# Substitutions in a nanobody against a DUF6922 protein

A tyrosine sits in a short helical stretch of the target, its aromatic ring following a charged run of one glutamate and two lysines. The target is a DUF6922 domain-containing protein from the Chryseobacterium group, possibly a single domain of it, and the binder is a 119-residue nanobody.

Target sequence: MQKSSKLHPDFSKIPRFLFWDTDFDGIDWEKKYVAVIKRVFERGSDEAKSEIEQFYGKELVTMVLNSKSTKPMHLHINK

Starting nanobody: QVQLQESGGGLVQSGGSLRLSCAASRNDARIRLAGWYRQAPGNQRELVASISSEGTALYVDSVKGRFTISRDIAENTVYLQMNSLNPEDTAVYYCKGRLLRGSTMNDYWGKGTQVTVSS

Here is the predicted structure of the unmutated complex.
């Protein structure tokens, strides 16, 4: 049984450009889900938004988008 | 074969507290992203709290300050501490978890545990 799409979103629908300020291949999609959701819904296409909702679930996405209590986005990597 | 099981529900008076637990049936299926949902009769199921694998927690406004979601990585278990309960919190509480087993990640729901708050 193949569930590989559950490890990360479908990268054909999530352009790497949305995360230009970080190491895309190093994103932990489970640990950084708040930042990922906010970035995609701030800057992503409707296709990217839909994929993020499928990956995380609409309810969690809604909770994150309605939350005022967020950690700073840590997608910027200061090397 | 992998299941989530809630426990800790019951009957409690208004103002009381309960602690719910959600455990995976297999230790090799590791809870990553988890949430607690609740459903009162006649209503849609609603997410009330979520927690990430690194411990970041989020809550809906109606439970903020009263409920605390937490996890024990070693025990592969997620908890919901519910304080200052009122009758509007009466519902079946469900755990949903995204579990990693080997290279495969899947979503699982628990069967639910009843929480009843009497006035």

Nothing here is measured: structures and binding effects alike come from a model. Numbering runs sequentially along each chain and follows no antibody scheme. All substitutions are in the nanobody, whose binding loops are CDR1, CDR2 and CDR3. Each trial builds on the best design so far, initially the starting nanobody, which the model cannot place reliably on the target.

## S103F

Ser103, in CDR3, has no established contacts. Does S103F tend to improve or spoil predicted binding? It seems to do neither. The added aromatic ring leaves the placement uncertain, and serine stays.

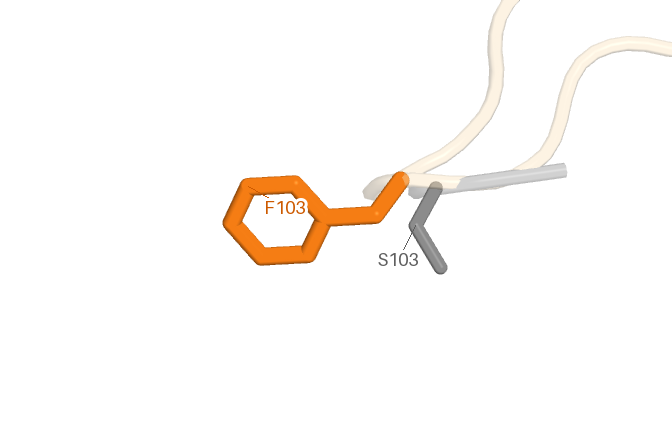
Close-up of S103F, with the old side chain gray and the new one orange; target residues, blue in these views, are too distant to appear here. Only one of the repeated predictions is pictured each time, with dashes for its possible hydrogen bonds; the text follows the consensus of the predictions, so the two can differ.

## R32K and S52I

Neither Arg32 in CDR1 nor Ser52 in CDR2 has a known partner. Is the variant with R32K and S52I predicted to bind more strongly? No, more weakly, and both are dropped. Lysine keeps the positive charge while isoleucine replaces a hydroxyl with hydrophobic bulk, but either could be responsible.

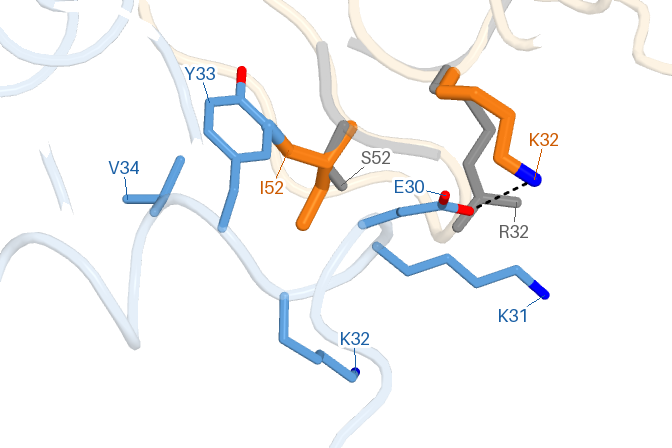
S52I and R32K near target Glu30 to Val34, with the old binder laid onto the new pose.

## M105L

Met105 is a flexible, hydrophobic CDR3 residue with no assignable contacts. What happens to binding with M105L? Predicted binding stays put. Leucine is similar in size and character, the pose remains unresolved, and methionine is kept.

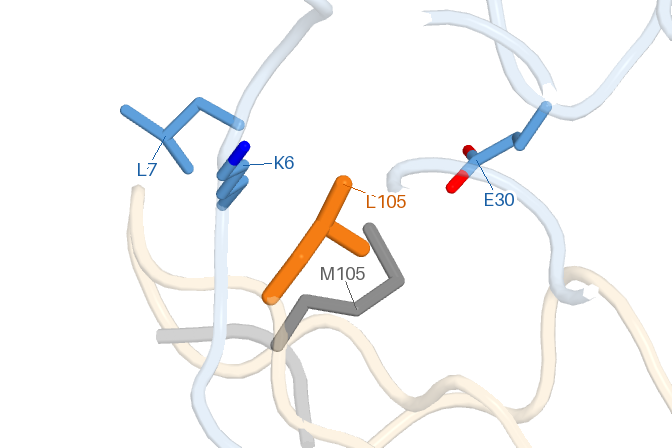
M105L beside target Lys6, Leu7 and Glu30.

## S52L and Y59I

Ser52 and Tyr59 are CDR2 residues whose contacts are unknown. Are S52L and Y59I likely to reinforce the interaction? No, the model expects them to undermine it, so neither is kept. Both remove a hydroxyl, but no dependable structure shows whether that matters.

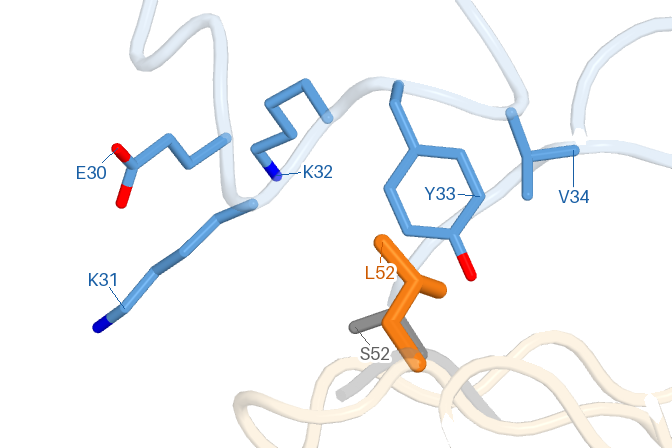
S52L near target Glu30 to Val34, with the old binder laid onto the new pose.

## S52F and E54W

Ser52 and Glu54, in CDR2, are polar and have no defined partners. Do S52F and E54W damage binding? They do; predicted binding suffers, and the pair is discarded. Two large rings and a lost negative charge may be too much for this loop, though the placement is too uncertain to tell.

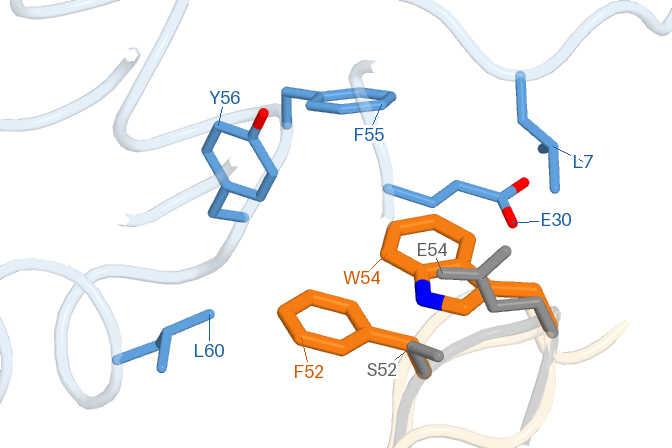
E54W and S52F with target Leu7, Glu30, Phe55, Tyr56 and Leu60, the old binder laid onto the new pose.

## L33P

What Leu33 in CDR1 touches is unresolved. Does L33P raise, lower or preserve predicted binding? It lowers it, and leucine stays. Proline restricts the backbone and removes its amide hydrogen, either of which could disturb the loop, though no reliable pose confirms this.

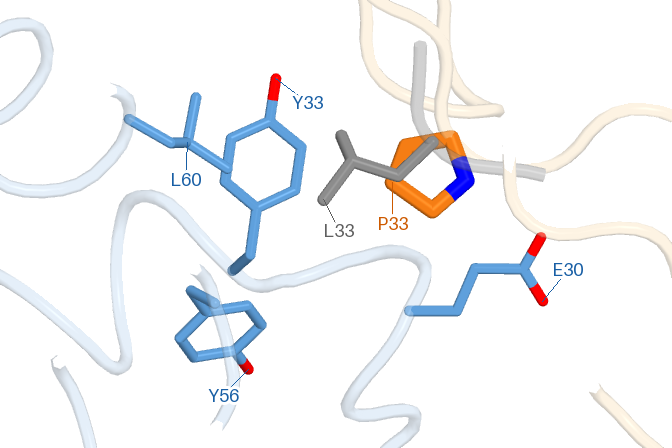
L33P beside target Glu30, Tyr33, Tyr56 and Leu60.

## T104L

Thr104, in CDR3, has no identified partner. Would T104L help or hurt? In the model it seems to do neither. A larger, more hydrophobic side chain brings no settled interface, so threonine remains.

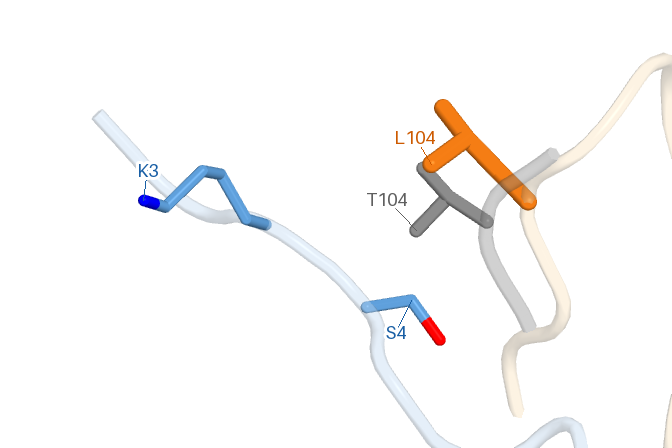
T104L beside target Lys3 and Ser4.

## I51L

Ile51, in CDR2, has no known target contact. Is the I51L variant a stronger binder? No, it is predicted to be weaker and is set aside. This position usually faces a nanobody's core, so moving the side chain's branch might alter how the loop is supported.

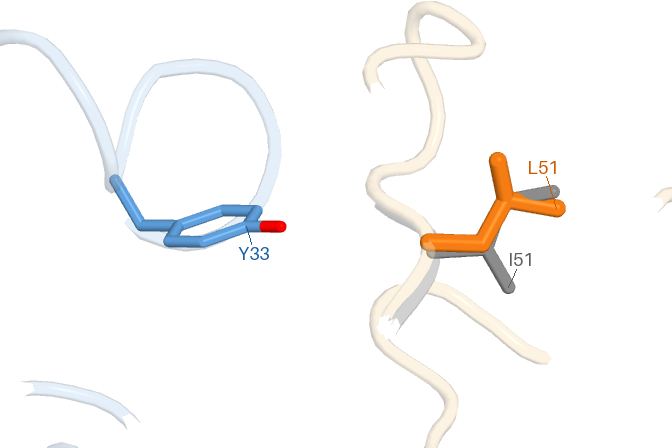
I51L near target Tyr33.

## L33G and T56S

Contacts are undefined for Leu33 in CDR1 and Thr56 in CDR2. What follows from introducing L33G and T56S? Predicted binding decreases, and neither is retained. Glycine removes a whole side chain and serine only a methyl group, but their effects cannot be separated.

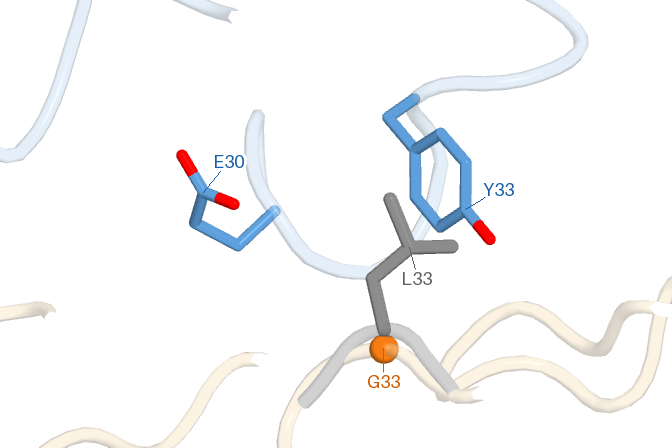
L33G near target Glu30 and Tyr33, with the old binder laid onto the new pose.

## T56F

Thr56, in CDR2, still lacks an assigned partner. Is T56F likely to reinforce the interaction? No, the prediction leaves it as is. The ring yields no trustworthy contacts, and threonine stays.

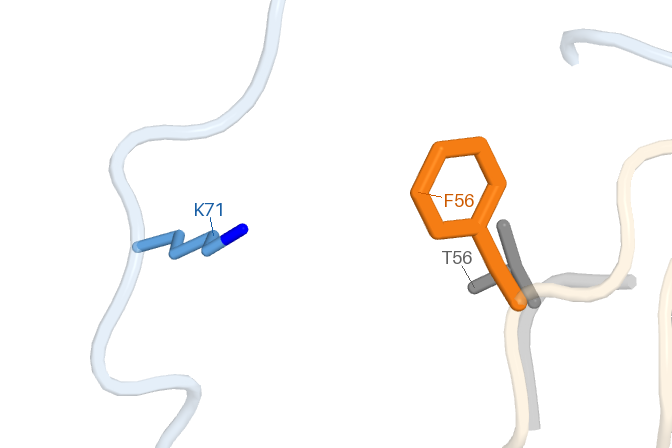
T56F near target Lys71.

## R32Q and S103H

Neither Arg32 in CDR1 nor Ser103 in CDR3 can be placed against the target. Do R32Q and S103H damage binding? They don't; predicted binding is stable. With the pose still doubtful, this says little about the value of arginine's charge, and neither is adopted.

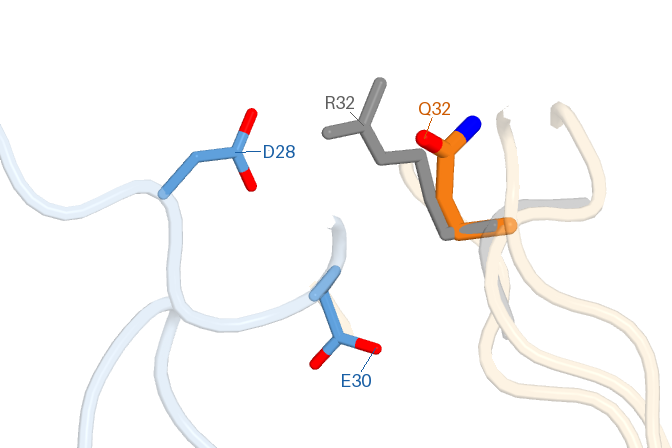
R32Q beside target Asp28 and Glu30.

## L33R

Leu33, in CDR1, remains without defined contacts. Does L33R raise, lower or preserve binding? The model has it preserved. Arginine's long hydrocarbon stem might partly stand in for leucine, but the placement stays unclear and leucine is kept.

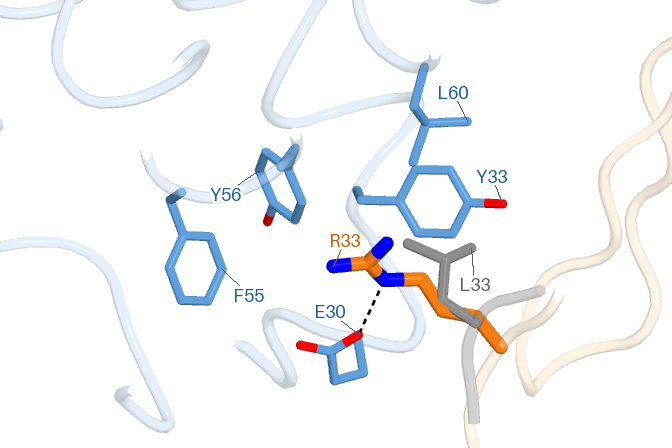
L33R among target Glu30, Tyr33, Phe55, Tyr56 and Leu60.

## L33W and S52Y

Leu33 in CDR1 and Ser52 in CDR2 have no established partners. Do L33W and S52Y tend to improve or spoil predicted binding? Apparently neither, and they are not carried forward. No firm pose emerges, but the result argues against bulk at position 52 always being harmful.

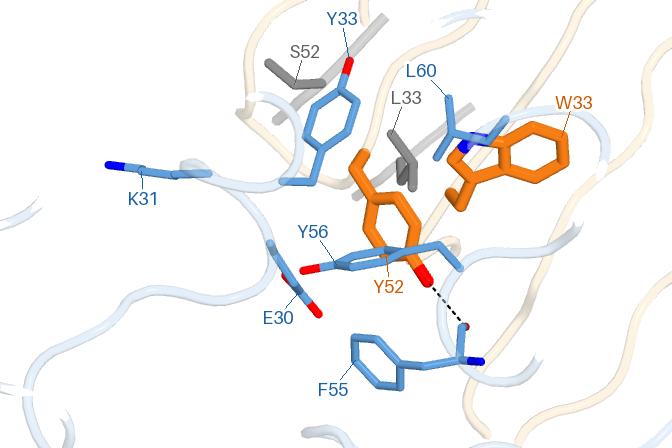
S52Y and L33W with target Glu30, Lys31, Tyr33, Phe55, Tyr56 and Leu60.

## M105A

Met105, in CDR3, has no contacts that can be trusted. Is the M105A variant a stronger binder? Yes, it is predicted to be stronger, and it becomes the best design so far.

The nanobody now takes a credible position, with Ala105 resting against target Lys6 and Leu7. Since leucine here made no difference, small size is the likely advantage: a methyl group may let CDR3 lie closer to this target loop.

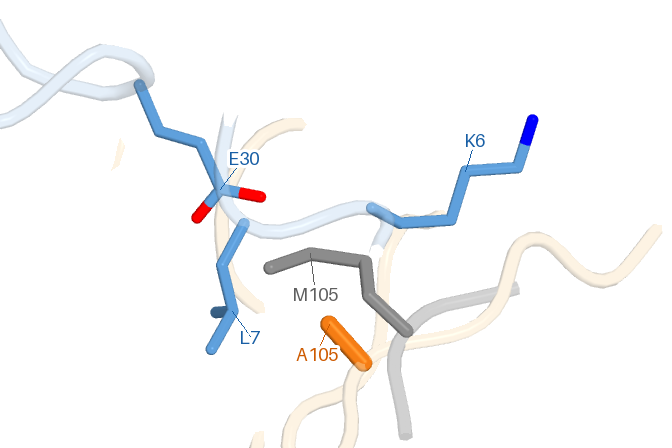
M105A beside target Lys6, Leu7 and Glu30.

## S103D

In the design carrying M105A, CDR3's Ser103 only grazes target Leu7. What happens on introducing S103D? Predicted binding stays put, so serine remains.

Aspartate likewise just brushes Leu7. Elsewhere, binder Tyr37 gains contact with target Glu59, while binder Arg98 loses contact with target Glu30. These shifts may offset each other.

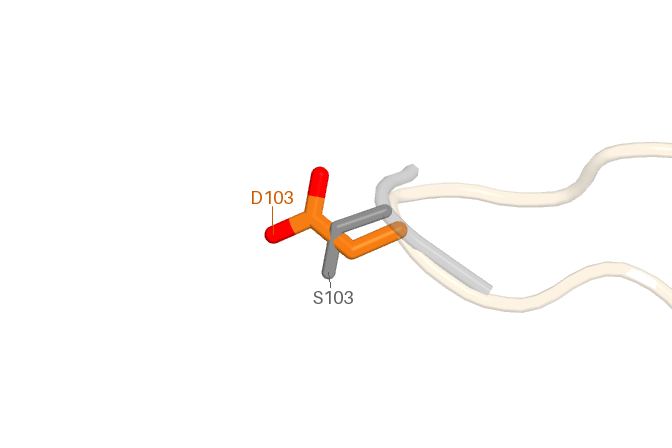
S103D, with no target residue close enough to be drawn.

## L33I

Leu33, in CDR1, now nestles among target Glu30, Tyr33, Tyr56 and Leu60. Is L33I likely to reinforce the interaction? No, it is predicted to undermine it, and leucine is retained.

The model can no longer place the nanobody reliably. Isoleucine is just as large and hydrophobic, so shape is the likely problem: it branches next to the backbone and may fit this largely hydrophobic patch poorly.

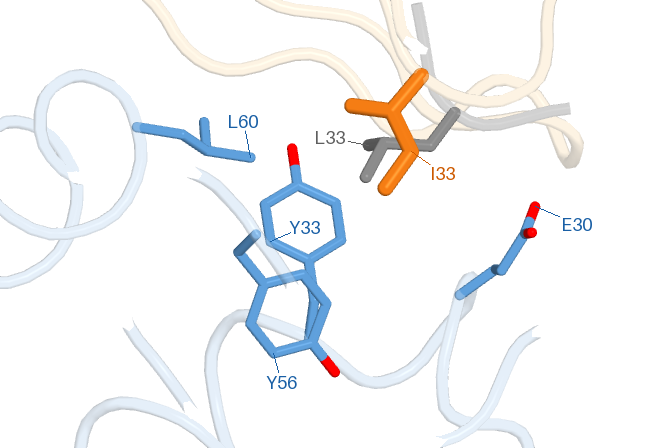
L33I among target Glu30, Tyr33, Tyr56 and Leu60.

## D107L

Asp107, in CDR3, lies against target Lys6. Does D107L damage binding? It does; predicted binding suffers, and aspartate stays.

The pose becomes uncertain again. Leucine removes a negative charge beside the target's lysine, which plausibly costs some attraction, although aspartate might also help shape CDR3.

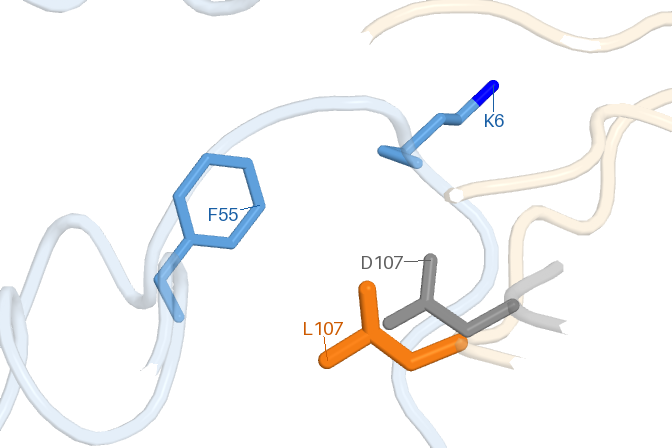
D107L beside target Lys6 and Phe55.

## N106D

Asn106, in CDR3, makes only marginal contact with target Lys6. Does N106D raise, lower or preserve predicted binding? It raises it, and N106D joins M105A in the best design so far.

Asp106 is just as peripheral, so the contacts do not explain the gain. Aspartate adds negative charge with little change in shape, and longer-range attraction to the lysine is one possibility.

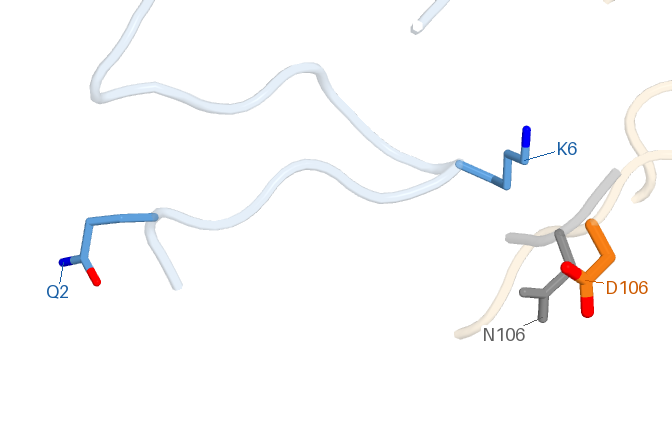
N106D near target Gln2 and Lys6.

## L100Y and S103D

Leu100 and Ser103, both in CDR3, each skim target Leu7. Do L100Y and S103D together tend to improve or spoil predicted binding? They tend to improve it, and both are kept.

Tyr100 presses against target Leu7 and Glu30, while Asp103 lightly touches target Ser5 and Leu7. Binder Tyr37 again meets target Glu59. The tyrosine's broad ring and polar tip may suit a spot between hydrophobic and charged residues. S103D alone was neutral, but that was before N106D, and L100Y is never tried alone, so the credit belongs to the pair.

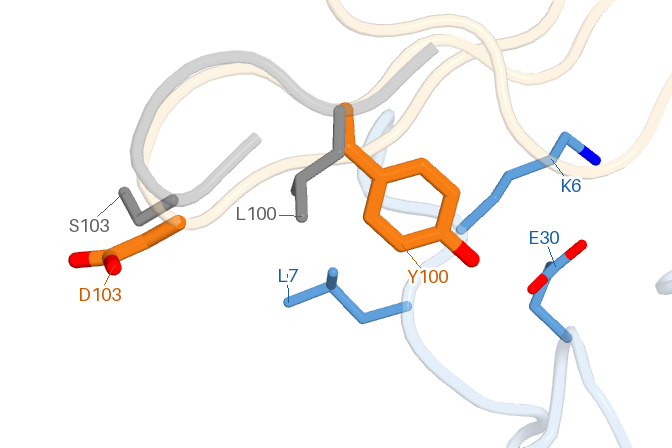
L100Y and S103D near target Lys6, Leu7 and Glu30.

## The resulting design

The best design overall carries L100Y, S103D, M105A and N106D, all in CDR3. Its predicted binding is far better than that of the starting nanobody, though its modelled interface is only moderately certain.

Final nanobody: QVQLQESGGGLVQSGGSLRLSCAASRNDARIRLAGWYRQAPGNQRELVASISSEGTALYVDSVKGRFTISRDIAENTVYLQMNSLNPEDTAVYYCKGRLYRGDTADDYWGKGTQVTVSS

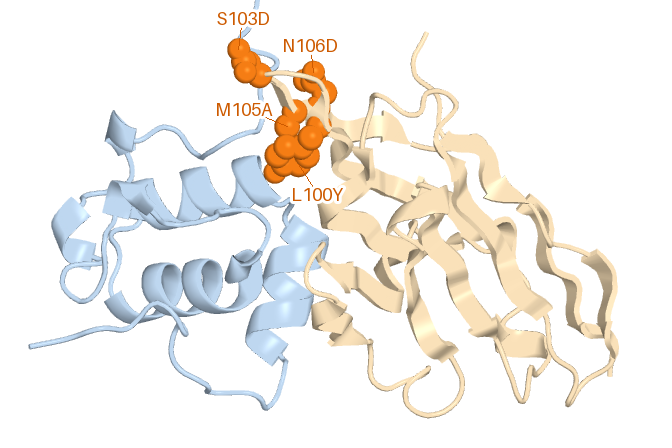
The whole final complex, with the target pale blue, the binder pale orange and side chains that differ from the start as orange spheres.

## What this target wants from a binder

Along the target's Lys6 and Leu7, the predictions favor a close-fitting, acidic CDR3. They prefer alanine at binder position 105, where the final model shows a hydrogen bond between its backbone and that of Lys6. They also favor aspartate at 106 and 107, and Tyr100 together with Asp103.

Against target Glu30, Tyr33, Tyr56 and Leu60, they favor keeping binder Leu33, which also forms a backbone hydrogen bond with Glu30. Arginine there, or tryptophan paired with S52Y, is neutral only in designs lacking a reliable pose.

Other contacts appear in the final model but are not tested individually. Complementary charges pair binder Arg32 with target Asp28 and Glu30, and binder Glu54 with target Lys32. Small polar residues supply hydrogen bonds: binder Ser50 and Thr56 to target Tyr33, and binder Ser53 to target Glu30. Hydrophobic binder residues Leu47, Leu58 and Val60 gather around target Met63. Binder Arg98 hydrogen-bonds to the backbone of target Phe55, though its charge lies close to the like charge of target Lys6.

The predictions argue against isoleucine or proline at binder position 33, leucine at 51 or 107, and a side chain as large as methionine or leucine at 105. Glycine at 33 and isoleucine, leucine or phenylalanine at 52 also warrant caution, although each fares worse only in combination with another substitution.